# Editing a nanobody against a RelE/StbE mRNA interferase

The starting design is a nanobody that sits across a strand and a helix of its target, the mRNA interferase RelE/StbE from Hyphomicrobiales. Structures and outcomes here are all computed, so each verdict on binding reflects a prediction about the interface, never a measurement.

Target sequence: MKTVTYTSAALADLAKHRNRAAKIMDKVERYAADGLGNVKQLTGSPAKRLRVGDFRVIFEETATTITVSRIAPRGGIYD

Starting nanobody: QVQLVESGGGLVQAGGSLKVSCAASGRTDSLLYMAWFRQAPGKEREFVSGISMSGRTNYADSVKGRFTISRDNTKNTVSLQMDSLKPEDTAVYYCAAAVTLSSRYTPPGHYNYWGQGTQVTVSS

Computed backbone of the complex, before any changes:
């Protein structure tokens, strides 16, 4: 399992969507463990996005780490 | 800053049950993994059980099937229900919290915050 860290911005984003936070975090944990999930690399960026229902989890990934930077609803620049 | 305070320790006869609890205060939204460790006299502190913020759990082999960890993110508490207690379970039980998730969750060095501990004594 890759090591998962959330930025202050990502934690603030999760606080705005508390009713979905546990499911969002669970999907991030699953991706960190086995690489499964609806993931695309963002154009022109090392960042990737994981789809969780109506939300997109924006993160950067190395061989051993995942750093979540934002969590945003669909229909924004992270689609 | 985070503070962790354990409660619920005590004396119980072998075969009995006990619940210990840990209350977290301060900046608790970053506590991605919380765990119980224990330390018997003359021994190293060892991992007992842990739980992620999403509710995924881990147990040491010696306690599987007897201990149950739970977490209430609304109250910022973690509890350990200990059933079928044995004299070998006698130890100081420590609550610990980490700001990262890792597959290396058993080393004490993974954890950023520690409580002061609560004594659990199991008499034969």
């Amino acid at each position: 399992m890759k090591t998962v860290t959330y930025t202050s911005a990502a934690l603030a984003d999760l606080a705005k969507h508390r009713n979905r936070a546990a499911k969002i975090m669970d999907k991030v944990e699953r991706y960190a463990a086995d690489g499964l999930g609806n993931v695309k690399q963002l154009t022109g960026s090392p960042a990737k996005r994981l789809r969780v229902g109506d939300f997109r989890v924006i993160f950067e990934e190395t061989a051993t780490t995942i750093t979540v930077s934002r969590i945003a609803p669909r229909g924004g620049i992270y689609d | 800053q985070v503070q962790l305070v354990e409660s619920g320790g005590g004396l119980v006869q072998a075969g009995g049950s006990l619940k210990v609890s840990c209350a977290a205060s301060g900046r608790t939204d970053s506590l991605l993994y919380m765990a119980w460790f224990r330390q018997a006299p003359g021994k190293e502190r060892e991992f007992v059980s842990g739980i992620s913020m999403s509710g995924r759990t881990n147990y040491a082999d010696s306690v599987k099937g007897r201990f149950t960890i739970s977490r209430d993110n609304t109250k910022n508490t973690v509890s350990l229900q200990m059933d079928s207690l044995k004299p070998e379970d006698t130890a100081v039980y420590y609550c610990a919290a980490a700001v990262t998730l890792s597959s290396r969750y058993t080393p004490p060095g993974h954890y950023n915050y520690w409580g002061q501990g609560t004594q659990v004594t199991v008499s034969s």

Residues are numbered sequentially along each chain, not by an antibody scheme.

The binder's CDR2 faces the target helix. Its Ser52 and Ser54 hydrogen-bond to target Glu29, its Met53 lies against target Met25, and its Arg56 forms salt bridges with target Asp26 and Glu29. Along the strand, CDR3 rests Thr100 on target Thr3 and joins the backbone of Leu101 to that of target Val4. From CDR1, Leu32 leans on target Tyr6.

Each variant is built on and compared with the template, meaning the best design so far.

Variant 1. What does p.Ser52Lys + p.Arg56Tyr do in CDR2? Prediction: it underperforms in silico. Both original residues engage target Glu29, and Arg56 also pairs with target Asp26. Tyrosine cannot form those salt bridges, and lysine may be too long to replace serine's hydrogen bond. The variant has no reliable placement, and the blame cannot be divided.

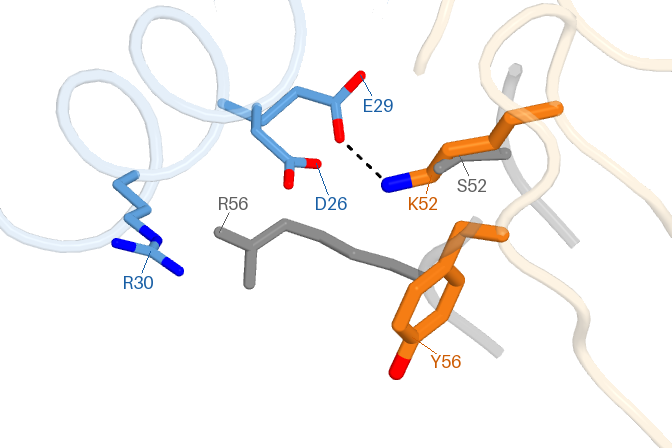
Edits p.Ser52Lys + p.Arg56Tyr beside target Asp26, Glu29 and Arg30, with old side chains gray, new ones orange and target residues blue. These views use one predicted model apiece and draw its polar contacts as dashes; the description keeps to bonds found in a majority of the models.

Variant 2. How does p.Ser52Glu + p.Leu101Ile fare? Prediction: it comes out far behind, with its docking uncertain. Glutamate puts a negative charge where serine bonds to the acidic target Glu29. Isoleucine branches nearer the backbone than Leu101, which fits against target Met1, Val4 and Glu29. Either change could be responsible.

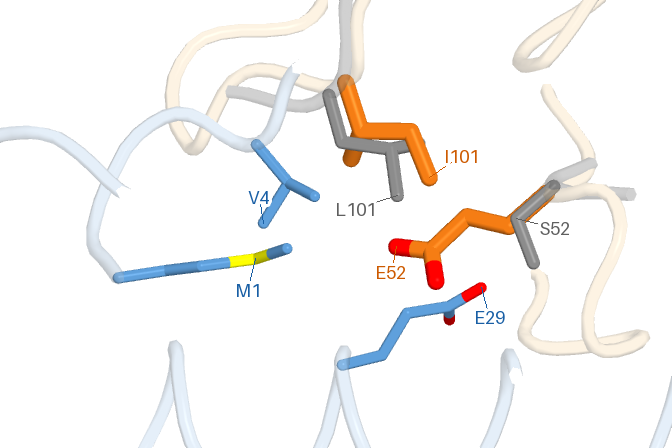
Edits p.Ser52Glu + p.Leu101Ile overlaid on the template's pose, with target Met1, Val4 and Glu29.

Variant 3. What happens with p.Ser102Leu in CDR3? Prediction: the edit is very harmful. Binder Ser102 only grazes target Thr3, yet with leucine the model cannot settle on a complex. A larger, greasy side chain may disturb the loop right beside its backbone bond to the strand.

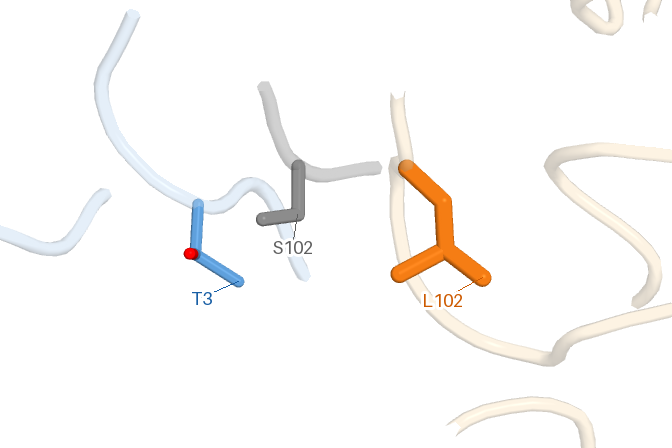
Edit p.Ser102Leu overlaid on the template's pose, with target Thr3.

Variant 4. How does p.Arg56Lys, which keeps the positive charge, compare? Prediction: lysine comes out behind, and its contacts cannot be trusted. Arginine's broad, flat guanidinium group bridges target Asp26 and Glu29. Lysine ends in a compact amine, so the result suggests that reach and shape matter as well as charge.

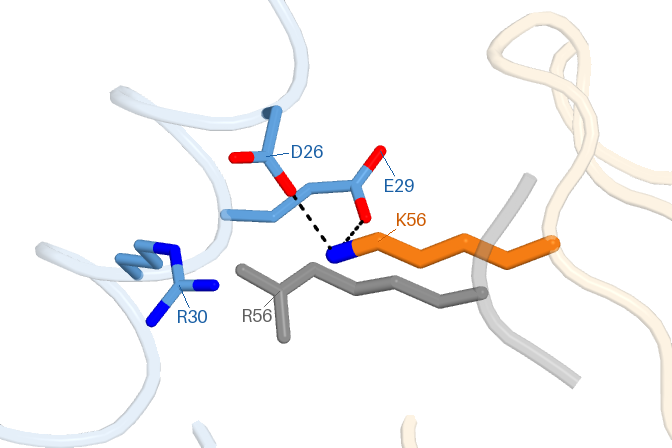
Edit p.Arg56Lys with target Asp26, Glu29 and Arg30.

Variant 5. What follows from p.Leu101Gly? Prediction: the variant underperforms, without a dependable binding position. Glycine could still make the backbone bond to target Val4, but it has no side chain to cover target Met1, Val4 and Glu29. Lost packing and a floppier CDR3 are both plausible causes.

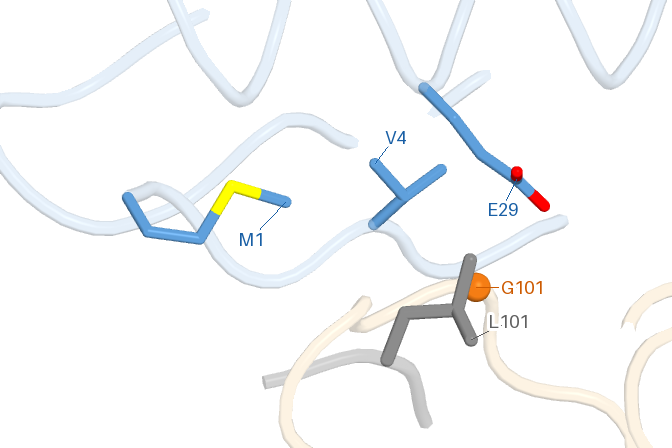
Edit p.Leu101Gly with target Met1, Val4 and Glu29.

Variant 6. What about p.Arg56His + p.Ser103Leu? Prediction: the pair is harmful. Histidine is shorter than arginine and mostly neutral, a poor match for target Asp26 and Glu29. Leucine adds bulk where binder Ser103 just brushes target Met1. No clear arrangement emerges to separate their effects.

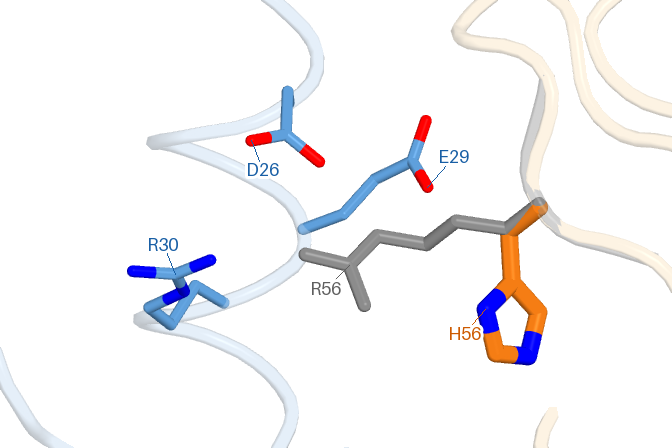
Edit p.Arg56His overlaid on the template's pose, with target Asp26, Glu29 and Arg30.

Variant 7. What does p.Ser103Phe do? Prediction: it falls behind the template. An aromatic ring could in principle extend serine's faint contact with target Met1, but the modelled complex becomes uncertain. This part of CDR3 may have little room for a ring.

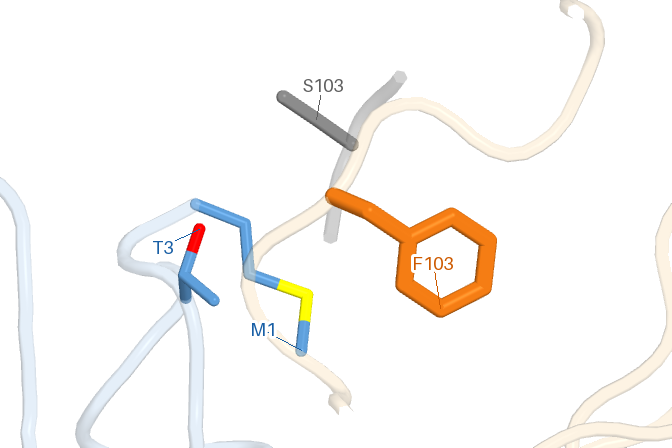
Edit p.Ser103Phe overlaid on the template's pose, with target Met1 and Thr3.

Variant 8. Where does p.Ser52Glu + p.Ser102Phe land? Prediction: far behind, with no convincing fit. Glutamate again replaces a hydrogen-bond partner of target Glu29 with a like charge, while phenylalanine enlarges a serine that skims target Thr3. Repulsion and crowding may both contribute.

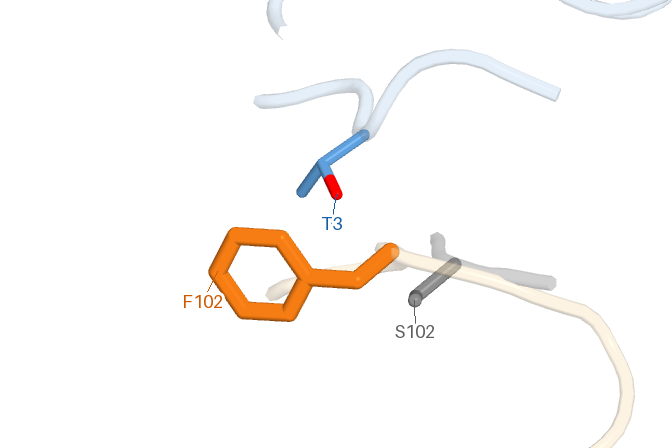
Edit p.Ser102Phe overlaid on the template's pose, with target Thr3.

Variant 9. What is the effect of p.Leu101Lys? Prediction: it underperforms badly, and the nanobody's position is unresolved. Target Glu29 might seem a partner for lysine, but binder Leu101 also lies against the nonpolar target Met1 and Val4. Burying a charge there is probably costly.

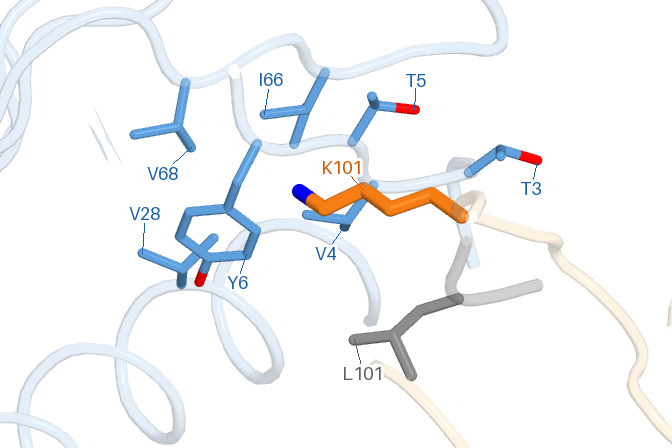
Edit p.Leu101Lys overlaid on the template's pose, with target Thr3, Val4, Thr5, Tyr6, Val28, Ile66 and Val68.

Variant 10. How does CDR1 respond to p.Asp29Ile? Prediction: the change is strongly harmful and leaves the docking in doubt. Binder Asp29 hardly meets target Leu11, which looks like a natural partner for isoleucine. So light a contact does not explain the drop; aspartate may help shape its own loop.

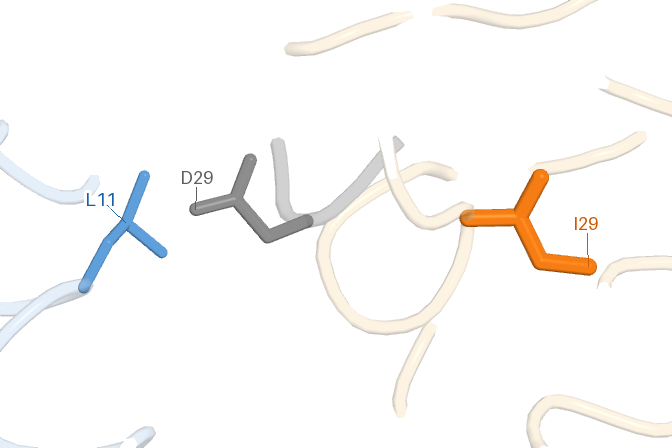
Edit p.Asp29Ile overlaid on the template's pose, with target Leu11.

Variant 11. What does p.Ser103Glu bring? Prediction: it underperforms, again without a trustworthy complex. Glutamate adds length and charge where serine only skirts target Met1. Since phenylalanine also falls behind here, size is a simpler explanation than charge.

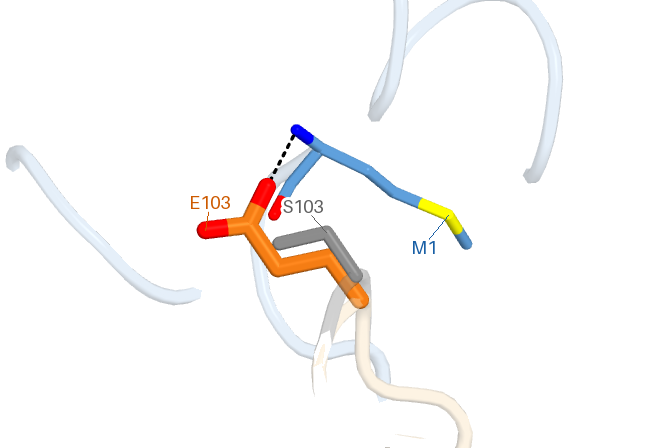
Edit p.Ser103Glu with target Met1.

Variant 12. How does p.Leu32Ser + p.Ser52Tyr turn out? Prediction: it trails by a wide margin. Serine offers little of the nonpolar surface that binder Leu32 lays on target Tyr6, and tyrosine is far bulkier than the serine bonded to target Glu29. The placement is unreliable, and neither edit is tested alone.

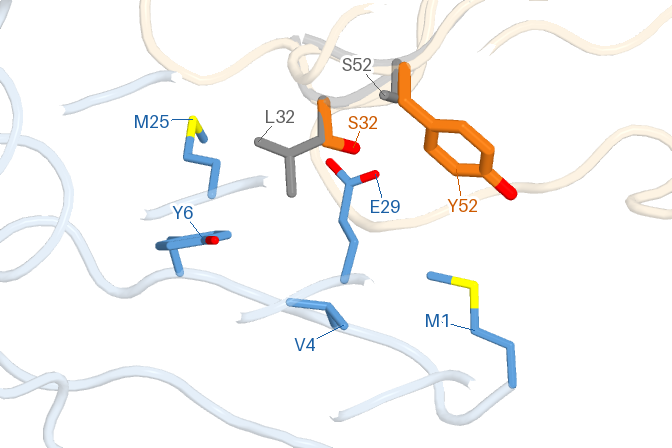
Edits p.Leu32Ser + p.Ser52Tyr overlaid on the template's pose, with target Met1, Val4, Tyr6, Met25 and Glu29.

Variant 13. And p.Ser103Ile? Prediction: the edit is harmful, with no firm contacts to replace serine's light touch on target Met1. Aromatic, acidic and branched replacements have now each lost on their own, which suggests that binder position 103 needs to stay small.

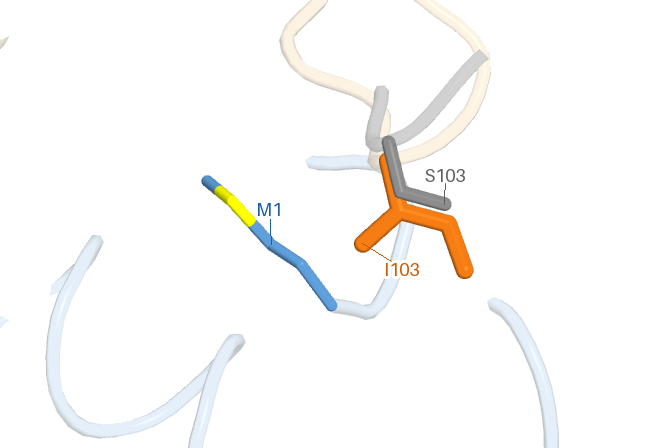
Edit p.Ser103Ile with target Met1.

Variant 14. What does p.Pro107Arg do further along CDR3? Prediction: it outperforms the template in silico. Neither proline nor arginine keeps a lasting contact with the target, so contacts do not explain the gain. Removing proline's backbone constraint may let the loop settle differently. This variant becomes the template.

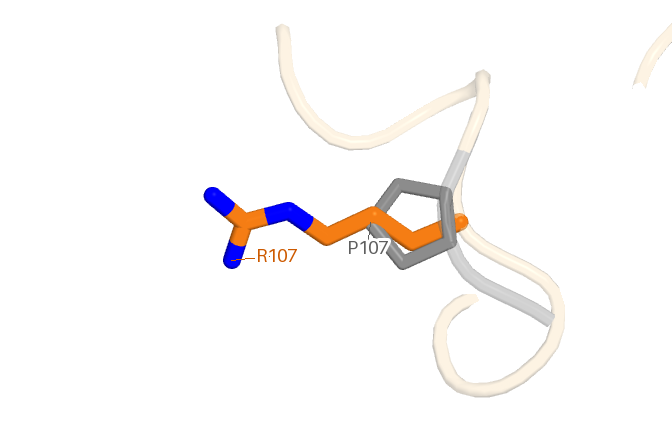
Edit p.Pro107Arg, with no target residue near enough to draw.

Variant 15. What comes of p.Val99Thr + p.Ser103Gly? Prediction: the pair comes out ahead. Binder position 99 has no persistent target contact either way, and glycine, like serine, only brushes target Met1. Elsewhere, a close approach between the positive charges of binder Arg56 and target Arg30 disappears, which may help. Neither edit can take sole credit, and both join Arg107 in the template.

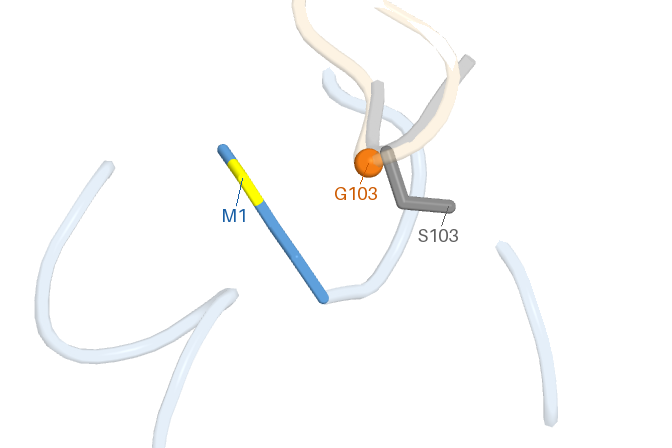
Edit p.Ser103Gly with target Met1.

Variant 16. How does p.Ser102Gly compare, one position over? Prediction: it underperforms heavily. In the current template, binder Ser102 sits snugly against target Thr3, whereas glycine makes only glancing contact with target Met1, Lys2 and Thr3. With leucine also far behind earlier, serine seems to be about the size this spot accepts.

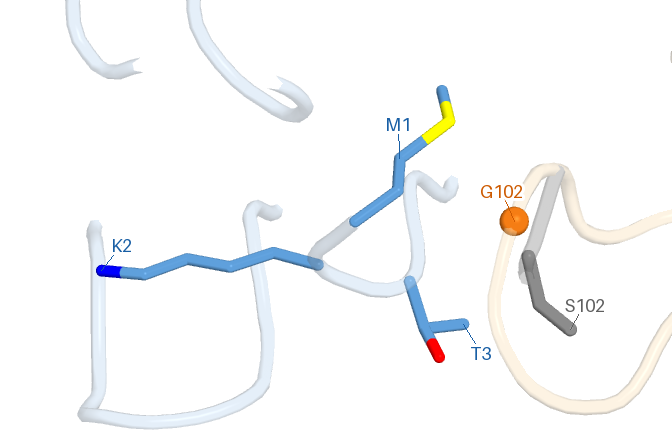
Edit p.Ser102Gly with target Met1, Lys2 and Thr3.

Variant 17. What does p.Met53Leu change in CDR2? Prediction: the swap is harmful. Both side chains rest on target Met25, so no lost contact accounts for it. Methionine's flexible, unbranched chain may simply follow the helix surface more closely.

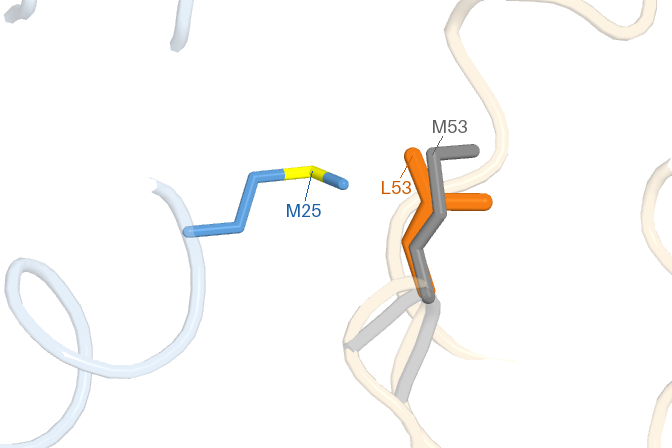
Edit p.Met53Leu with target Met25.

Variant 18. How does p.Ser30Asn fare in CDR1? Prediction: the edit is helpful, and it is kept. Serine and asparagine both make only marginal contact with target Leu11, leaving the gain unexplained. Asparagine might favor a slightly different loop shape.

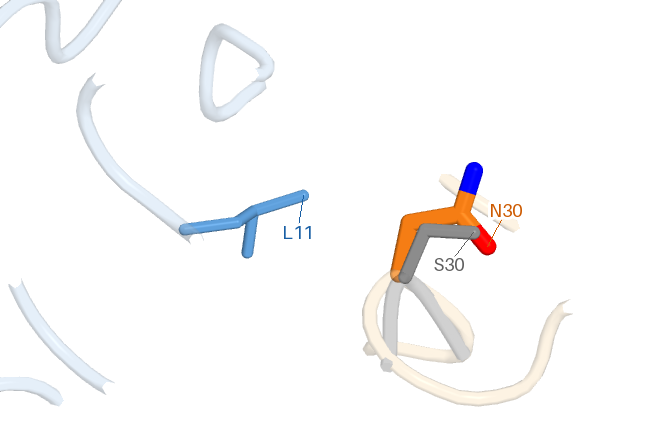
Edit p.Ser30Asn with target Leu11.

The best design overall carries p.Ser30Asn + p.Val99Thr + p.Ser103Gly + p.Pro107Arg. It comes out far ahead of the start in the prediction, and its interface is modelled with confidence. The main original contacts remain, and binder Arg27 now hydrogen-bonds to target Ser8.

Final nanobody: QVQLVESGGGLVQAGGSLKVSCAASGRTDNLLYMAWFRQAPGKEREFVSGISMSGRTNYADSVKGRFTISRDNTKNTVSLQMDSLKPEDTAVYYCAAATTLSGRYTRPGHYNYWGQGTQVTVSS

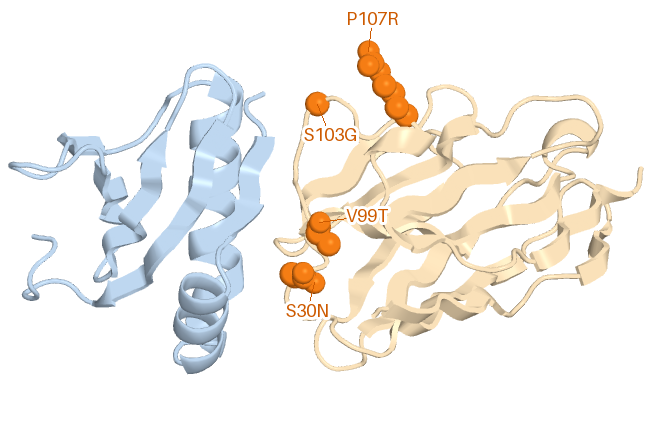
The whole final complex, with the target pale blue, the binder pale orange and side chains that differ from the start as orange spheres.

What does this target want from a binder? On its helix, the predictions favor arginine at binder position 56 to span target Asp26 and Glu29, and methionine at 53 against target Met25. Binder Ser52 and Ser54 supply small hydrogen-bond donors for target Glu29, although Ser52 is only ever changed alongside another residue and Ser54 is untested.

Along the strand, they favor leucine at binder position 101, with its backbone bonded to target Val4, flanked by the small, polar Thr100 and Ser102 on target Thr3. Binder Leu32 provides nonpolar cover for target Tyr6.

The predictions argue against lysine for Arg56, glycine or lysine for Leu101, leucine or glycine for Ser102, larger side chains at 103, and isoleucine for binder Asp29. Every retained edit lies at the rim of the interface or away from it, so the favored approach is to preserve the central contacts and adjust the loops around them.